Mutating a nanobody against glutaredoxin

The binder, a nanobody, covers a surface of glutaredoxin where a helix with acidic and hydrophobic side chains, several largely hydrophobic strand residues and a loop near the N-terminus come together.

Target sequence: MIREDLRGLKPLMAEPLSVVMWTAPGCAHCRRTESMLARHEVPVSTQPLDDDILEFADSMGFREAPVVLGVRPDGTSTWWAGLDFGKIAEFVGLARKAADHV

Starting nanobody: QVQLVESGGGLVQPRGSLRLSCAASGFISDIVFMSWYRQAPGKEREMVSTIWLKSGSANYSDSVKGRFTISRDNAKNTVYLHMNSLKPEDTAVYYCNAIALGDVPWGQGTQVTVSS

Computed backbone of the complex, before any changes:
Amino acid sequence: MIREDLRGLKPLMAEPLSVVMWTAPGCAHCRRTESMLARHEVPVSTQPLDDDILEFADSMGFREAPVVLGVRPDGTSTWWAGLDFGKIAEFVGLARKAADHV
Amino acid sequence: QVQLVESGGGLVQPRGSLRLSCAASGFISDIVFMSWYRQAPGKEREMVSTIWLKSGSANYSDSVKGRFTISRDNAKNTVYLHMNSLKPEDTAVYYCNAIALGDVPWGQGTQVTVSS
Repeated sequence: MIREDLRGLKPLMAEPLSVVMWTAPGCAHCRRTESMLARHEVPVSTQPLDDDILEFADSMGFREAPVVLGVRPDGTSTWWAGLDFGKIAEFVGLARKAADHV
Repeated sequence: QVQLVESGGGLVQPRGSLRLSCAASGFISDIVFMSWYRQAPGKEREMVSTIWLKSGSANYSDSVKGRFTISRDNAKNTVYLHMNSLKPEDTAVYYCNAIALGDVPWGQGTQVTVSS
């Protein structure tokens, strides 16, 4: 199966409920974050870390990969960096709640 | 909170041109980047273009590269999508989106129809 990243950058998808991760090659925290979210069916898309997101991360005081955007069902958002079990748990919980009300 | 208002959609001939506008208001200093998406009948919504407001760096989907240009006017808090060489497959509802520090607002959409 040909992955989308072999044909160019994956489009950014920020619809509620979703998570967008900016990642680097060989990033263990990135793989752990993605795995935990995907295991619980949180929609996750990934983007490579580039100069624009790195400039944003610097302005936020973020020092670790991944840089992550979480979009909640009500359209509010939150940003974090690195492996953040509290944020992951929040979005897993939101995904479970959405599934229960379908 | 950021509000988005789209305009500029309509009916256009193949190989024609159209300019969409997306005006932002509210807490506009919180906006990191803005994007255009589109959704054709029976298809998933897809990204068309995005622009970082501070740098002006733009990205495009492969389907529109070379035909569409995204631009910004930071004094007016507006982004534009300049669409050229339009094709029937460009027919869709076009949505503006902003990624801000605390929210991810969407516009209501504007219909673009390219006649066959």

Numbering is sequential along each chain and follows no antibody scheme. The target's helix offers Asp52, Ile53, Glu55, Phe56 and Met60; its strands, Trp22, Leu69, Val71, Gly75 to Ser77 and Trp79; and its loop, Lys10 to Pro16. The nanobody meets them with its three binding loops (CDR1, CDR2 and CDR3) and part of its framework.

All structures and outcomes here come from comparing computed models, not from measurements. Each trial mutates the baseline, meaning the best nanobody so far, and its mutations carry forward only where stated.

1. The binder's Trp52, in CDR2, rests against target Asp52 and Ile53. Is it true that p.Trp52Asn would impair recognition of the target? True: predicted recognition is severely impaired. No reliable binding arrangement emerges, probably because a small amide cannot cover the helix as the broad indole ring does.

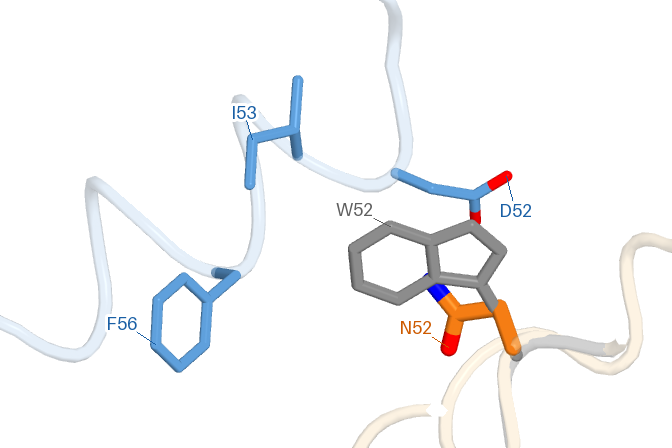
The p.Trp52Asn variant is overlaid on the baseline pose, with the old side chain gray, the new one orange and target Asp52, Ile53 and Phe56 blue. The close-ups each come from a single predicted structure, whose polar contacts are dashed; the description keeps to bonds found in a majority of the models.

2. In CDR1, Phe33 lies against target Leu12 and Trp22. Would you agree that p.Phe33Trp makes a better binder than the baseline? No, it is predicted to bind worse. The tryptophan keeps target Trp22 but trades Leu12 for Trp79, and the nanobody shifts, suggesting that the larger ring does not fit the original arrangement.

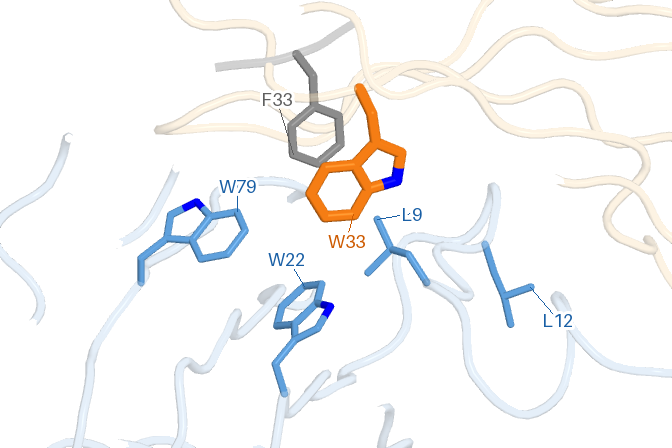
The p.Phe33Trp mutation is shown with target Leu9, Leu12, Trp22 and Trp79.

3. What does p.Trp52Arg, replacing the ring that covers target Asp52 and Ile53, do to affinity? It lowers predicted affinity sharply. The complex becomes too uncertain to assign contacts. Although arginine can pair with aspartate, a positive charge apparently cannot substitute for the aromatic surface.

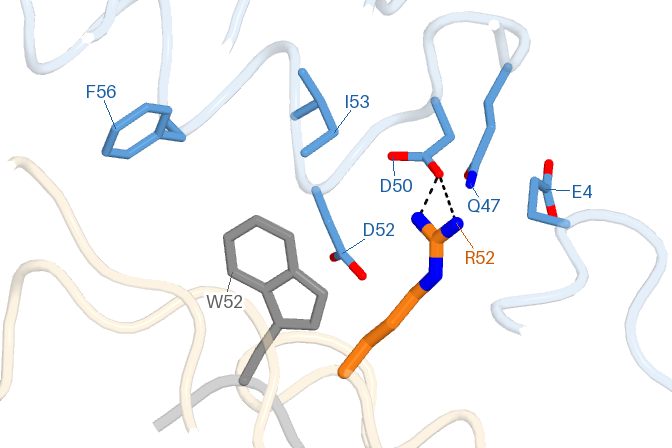
The p.Trp52Arg mutation appears among target residues including Asp50, Asp52, Ile53 and Phe56.

4. The mutation p.Trp52His puts a smaller ring where tryptophan meets target Asp52 and Ile53. Would it impair recognition? Yes, modelled recognition suffers greatly, and the nanobody has no dependable placement. Aromatic character alone seems insufficient, as histidine is both smaller and more polar.

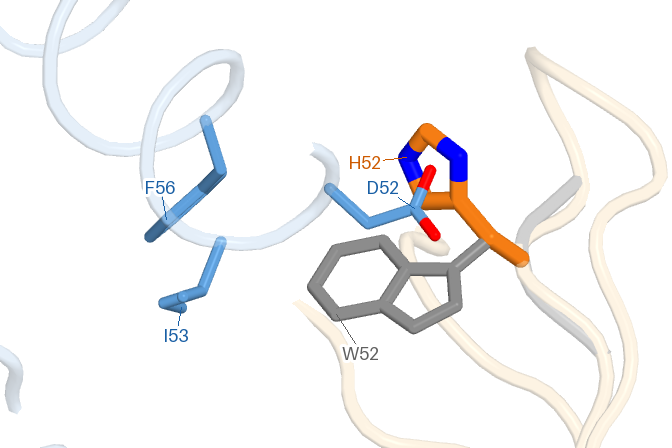
The p.Trp52His variant is overlaid on the baseline pose beside target Asp52, Ile53 and Phe56.

5. Val32 of CDR1 touches target Phe56. The p.Val32Tyr variant binds better than the baseline: agree or disagree? Disagree; it is expected to bind far worse. No convincing complex forms in the model, perhaps because a space suited to valine cannot hold a long phenolic side chain.

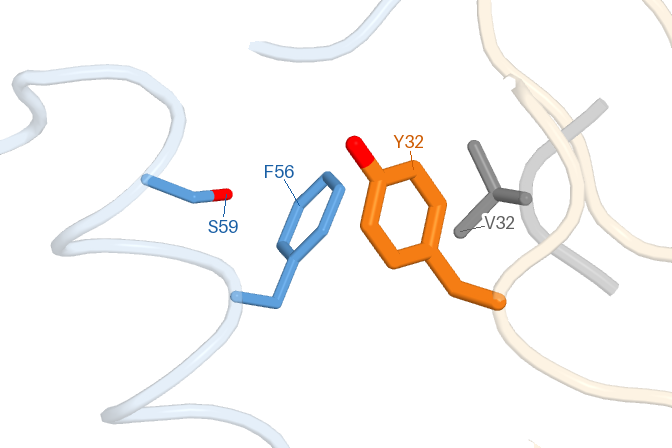
The p.Val32Tyr mutation is shown with target Phe56 and Ser59.

6. The binder's Trp52 covers target Asp52 and Ile53, while Asp103 in CDR3 makes a backbone hydrogen bond to target Ser77. What does p.Trp52Asn + p.Asp103Tyr do to affinity? Computed affinity falls steeply, and the binding geometry is unresolved. The first mutation is damaging enough alone in trial 1, so this says little about the second.

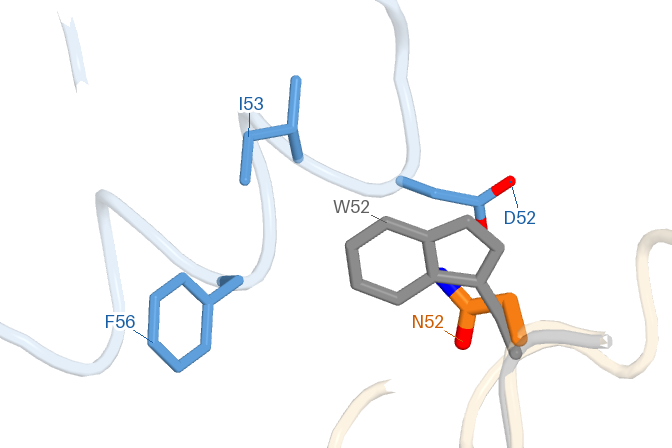
The p.Trp52Asn site is overlaid on the baseline pose near target Asp52, Ile53 and Phe56.

7. Ile99 of CDR3 nestles against target Leu69 and Trp79. Is it true that p.Ile99Leu would impair recognition? True, and the predicted loss is large. The model no longer settles on a binding mode. Since the two side chains are isomers, the position of the branch probably matters here.

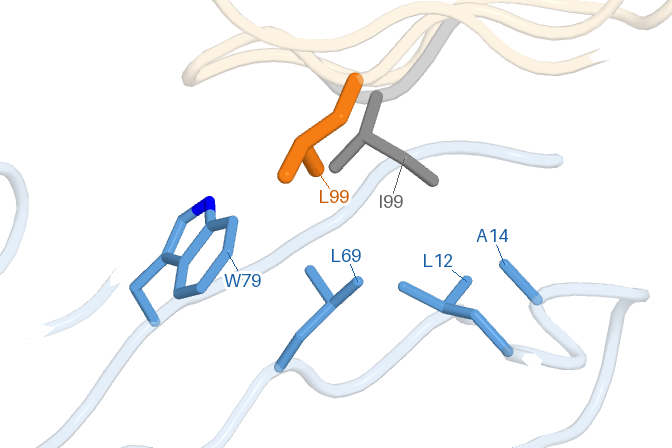
The p.Ile99Leu variant is overlaid on the baseline pose with target Leu12, Ala14, Leu69 and Trp79.

8. With p.Trp52Ser, serine replaces the indole lying on target Asp52 and Ile53. Would you agree that this is a better binder? No, modelled binding is far weaker, with no trustworthy contacts to describe. Serine presumably leaves the target's Ile53 without a hydrophobic partner.

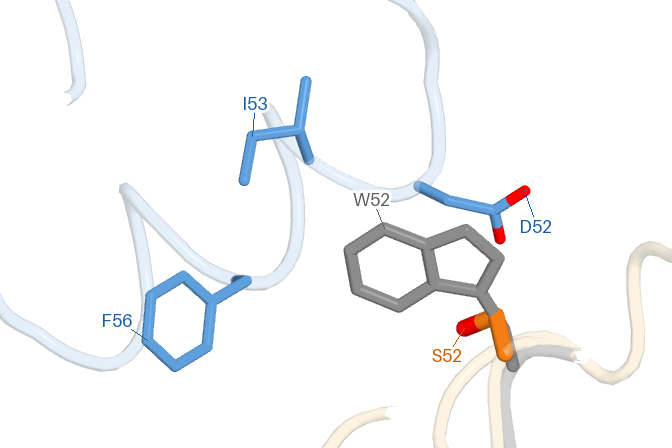
The p.Trp52Ser variant is overlaid on the baseline pose beside target Asp52, Ile53 and Phe56.

9. The binder's Val32 meets target Phe56, and its Ile99 meets target Leu69 and Trp79. How does p.Val32Ile + p.Ile99His affect affinity? It greatly lowers predicted affinity and leaves the nanobody's position uncertain. A polar ring may suit the hydrophobic strands poorly, but neither mutation is tested alone.

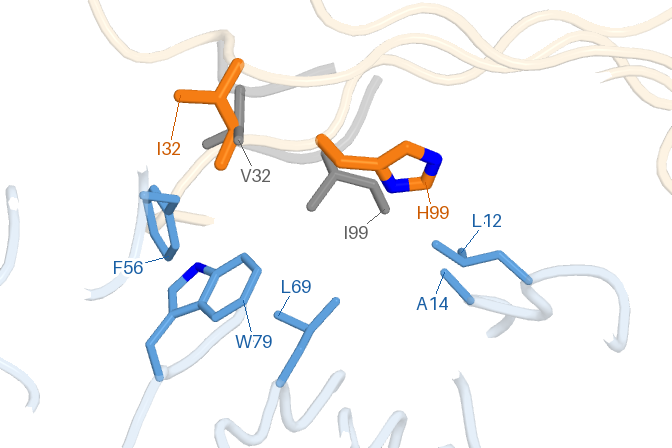
The p.Val32Ile + p.Ile99His variant is overlaid on the baseline pose with target residues including Phe56, Leu69 and Trp79.

10. Ala100 in CDR3 hydrogen-bonds through its backbone to target Ser77. Is it true that p.Ala100Arg would impair recognition? Not true; predicted recognition improves, and this variant becomes the baseline. Arg100 only grazes target Ser77 and Trp79, while framework Arg45 gains close contact with target Glu15, its salt-bridge partner. The arginine's own contacts do not explain the gain, which may be indirect.

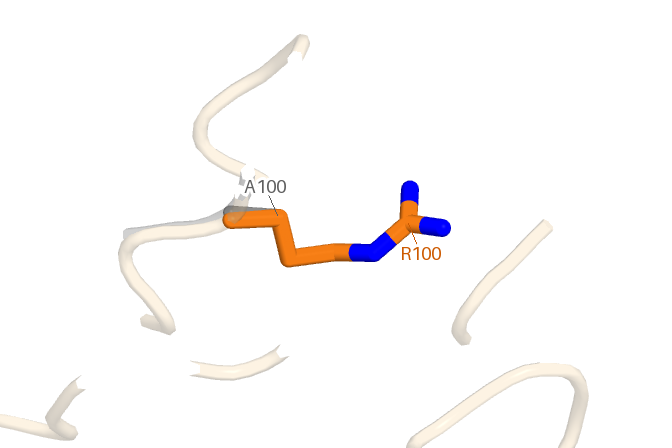
The p.Ala100Arg mutation is shown with no target residue close enough to draw.

11. Val104 of CDR3 leans on target Val71 and shares a backbone hydrogen bond with target Gly75. The p.Val104Glu variant is a better binder: agree or disagree? Disagree; computed binding is much worse, and no clear docking arrangement remains. Burying a carboxylate against a hydrophobic strand is probably costly.

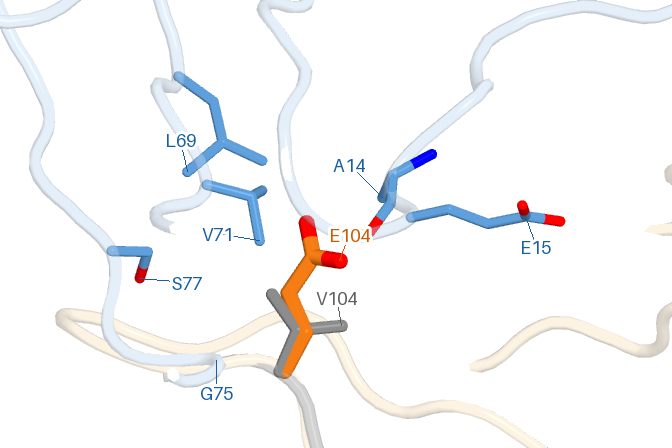
The p.Val104Glu variant is overlaid on the baseline pose with target residues including Glu15, Val71 and Gly75.

12. In CDR2, Trp52 covers target Asp52 and Ile53, and Lys54 lies along target Glu55, forming a salt bridge. What does p.Trp52Met + p.Lys54Leu do to affinity? Expected affinity drops heavily, and the interface cannot be modelled reliably. Loss of the ring, the charge pair or both could be responsible.

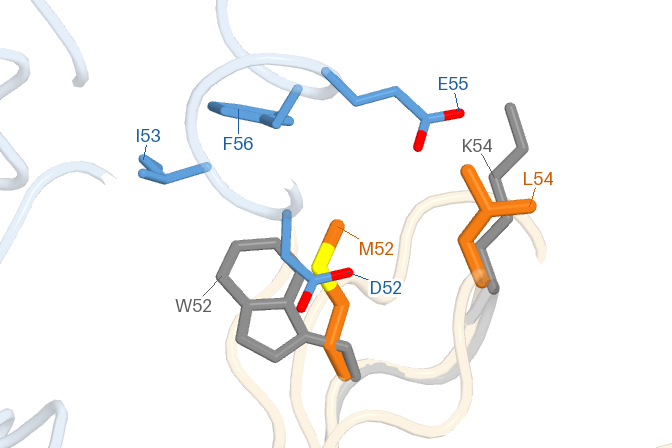
The p.Trp52Met + p.Lys54Leu variant is overlaid on the baseline pose with target Asp52, Ile53, Glu55 and Phe56.

13. Ile28 in CDR1 has no persistent target contact, whereas Gly102 in CDR3 bonds backbone to backbone with target Ser77. Would p.Ile28Thr + p.Gly102Asn impair recognition? No, modelled recognition improves, and both mutations join the baseline. Thr28 still lacks a regular partner, and Asn102 keeps the same hydrogen bond. These contacts do not account for the improvement, and neither mutation can be credited separately.

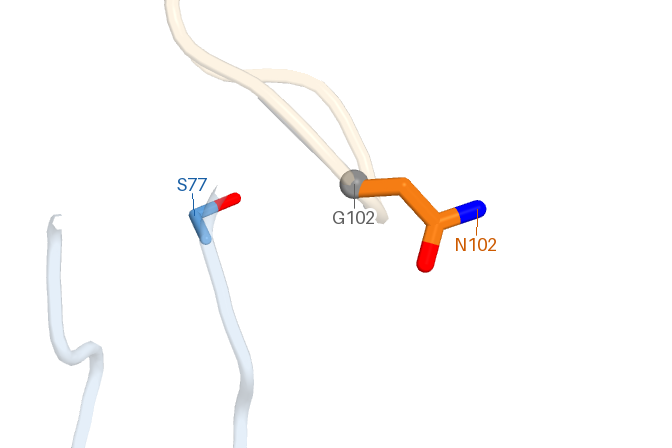
The p.Gly102Asn mutation is shown beside target Ser77.

14. The binder's Phe33 now rests on target Trp22. Would you agree that p.Phe33Tyr binds better than the baseline? No, it is predicted to bind far worse. Tyrosine still meets target Trp22, but the nanobody moves. As with tryptophan in trial 2, extra bulk or a polar group seems to disturb the fit.

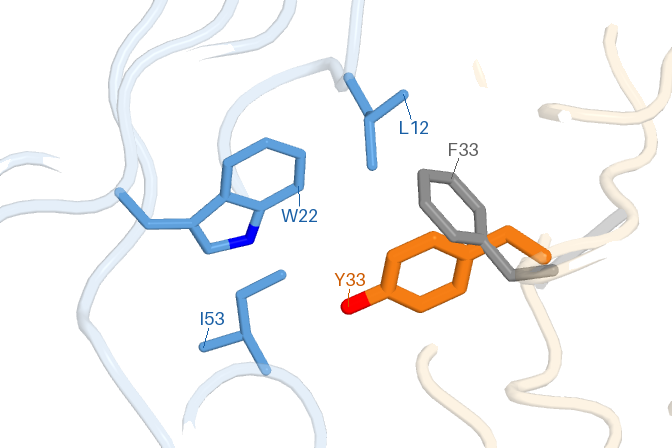
The p.Phe33Tyr mutation is shown with target Leu12, Trp22 and Ile53.

15. Ser57 of CDR2 hydrogen-bonds to target Asp52. What does p.Ser57Lys do to affinity? It lowers predicted affinity. The lysine lies against target Asp52 and forms a salt bridge with target Asp50. The nanobody shifts, its Met47 reaching target Leu9 and its Arg100 backbone bonding to target Ser77. These additions apparently fail to repay the lost hydrogen bond and altered fit.

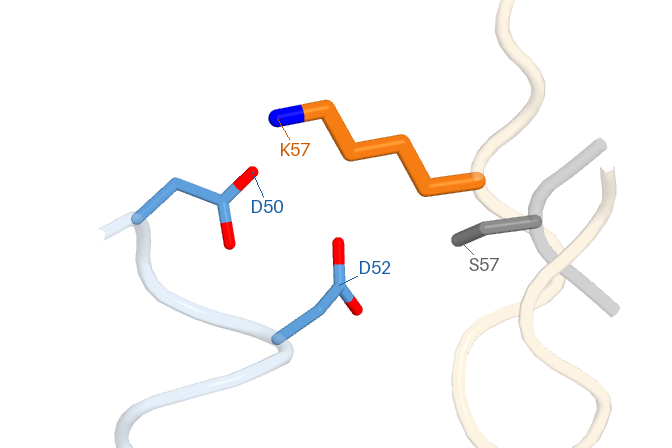
The p.Ser57Lys mutation is shown with target Asp50 and Asp52.

16. The binder's Arg100 brushes target Ser77 and Trp79, while its Val104 touches target Val71 and pairs with the backbone of target Gly75. Is it true that p.Arg100Trp + p.Val104Thr would impair recognition? True: computed recognition is far poorer, with no credible bound arrangement. Either a bulky ring at 100 or a hydroxyl at 104 might disrupt CDR3.

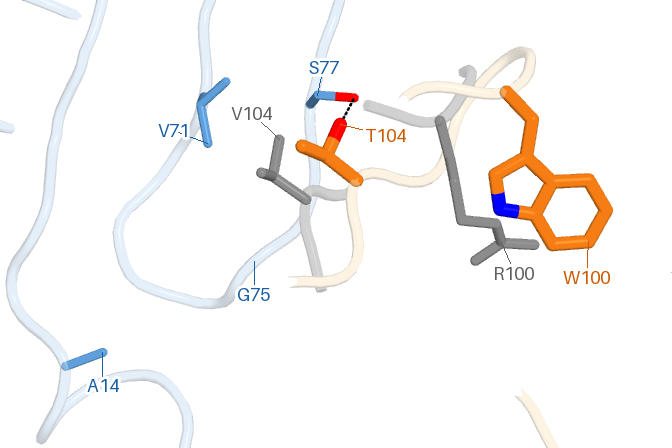
The p.Arg100Trp + p.Val104Thr mutations are shown with target Ala14, Val71, Gly75 and Ser77.

17. Leu101 in CDR3 sits against target Phe56 and Met60, and its backbone hydrogen-bonds to target Trp79. The p.Leu101Asp variant is a better binder: agree or disagree? Disagree; predicted binding is far worse, and the nanobody's placement becomes doubtful. This hydrophobic patch likely offers a charged side chain nothing in return for shedding its water.

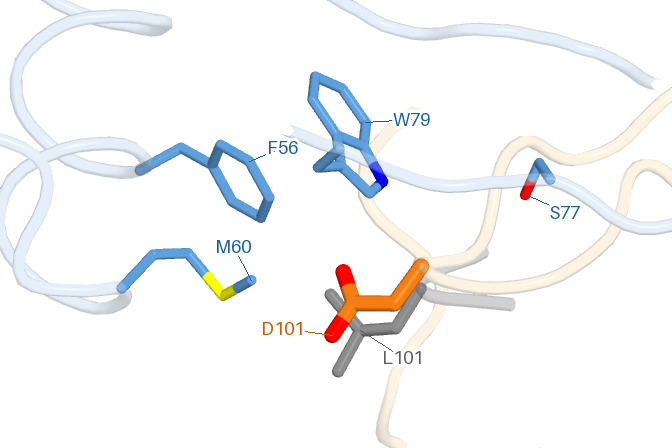
The p.Leu101Asp variant is overlaid on the baseline pose with target Phe56, Met60, Ser77 and Trp79.

18. How does affinity respond to p.Leu101Asn, which puts a neutral amide where leucine meets target Phe56, Met60 and Trp79? Modelled affinity falls sharply. Asn101 makes only glancing contact with target Phe56, Ser77 and Trp79. Taken with trial 17, this suggests that the site needs hydrophobic bulk, and that avoiding a charge is not enough.

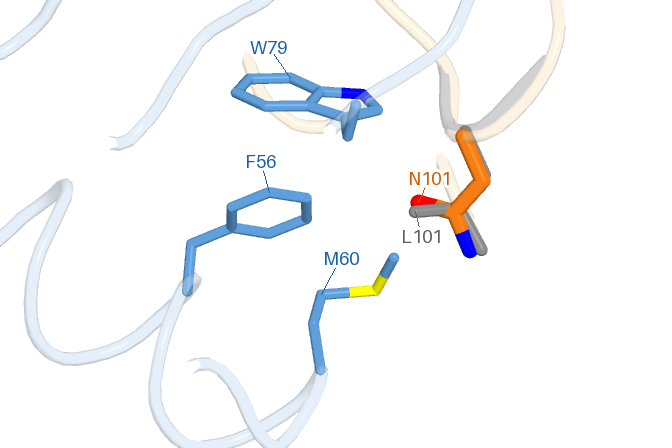
The p.Leu101Asn mutation is shown with target Phe56, Met60 and Trp79.

19. Leu53 in CDR2 makes no lasting contact with the target. Would p.Leu53Ser impair recognition? No, predicted recognition improves, and the mutation enters the baseline. Ser53 has no consistent partner either, so contacts leave the gain unexplained. A small polar residue may simply suit this point in the loop.

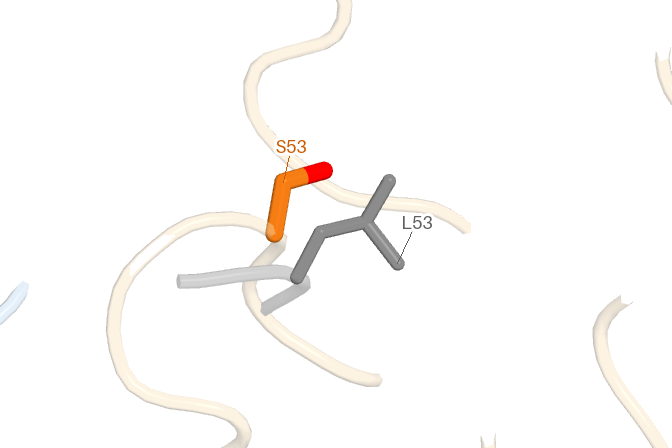
The p.Leu53Ser mutation is shown with no target residue near enough to draw.

The best design overall is p.Ile28Thr + p.Leu53Ser + p.Ala100Arg + p.Gly102Asn. It is predicted to bind far better than the starting nanobody, and its interface is modelled with confidence.

Final sequence: QVQLVESGGGLVQPRGSLRLSCAASGFTSDIVFMSWYRQAPGKEREMVSTIWSKSGSANYSDSVKGRFTISRDNAKNTVYLHMNSLKPEDTAVYYCNAIRLNDVPWGQGTQVTVSS

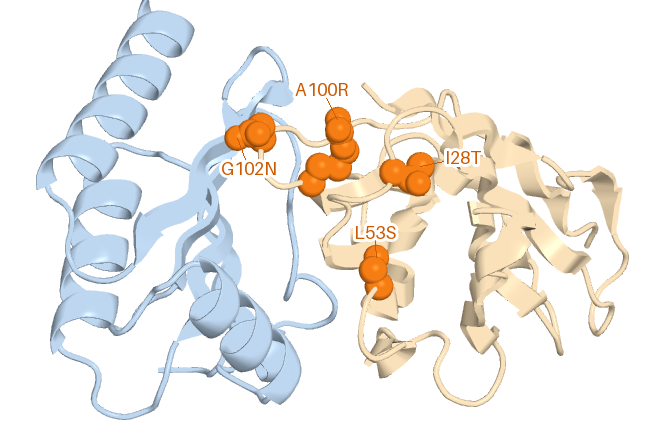
The whole final complex shows the target in pale blue and the binder in pale orange, with side chains that differ from the start as orange spheres.

The predictions favor a binder that keeps a closely fitted hydrophobic core. On the target's helix, that means the broad ring of Trp52 over Asp52 and Ile53, compact Val32 against Phe56, and nonpolar Leu101 against Phe56 and Met60. Toward the target's strands, it means the plain phenyl ring of Phe33 on Trp22, beta-branched Ile99 on Leu69 and Trp79, and hydrophobic Val104 on Val71.

Polar contacts surround this core. The binder's Ser55 and Ser57 hydrogen-bond to target Asp52, and its Glu44, Arg45 and Lys54 form salt bridges with target Lys10, Glu15 and Glu55, respectively. Of these, only Ser57 is tested alone, and serine is preferred to lysine. The CDR3 backbone adds hydrogen bonds to target Gly75, Ser77 and Trp79.

The predicted gains come from positions whose side chains touch the target little or not at all. The changes to avoid are replacing Trp52, enlarging Val32 or Phe33, moving the branch of Ile99, making Leu101 polar and putting a negative charge at Val104.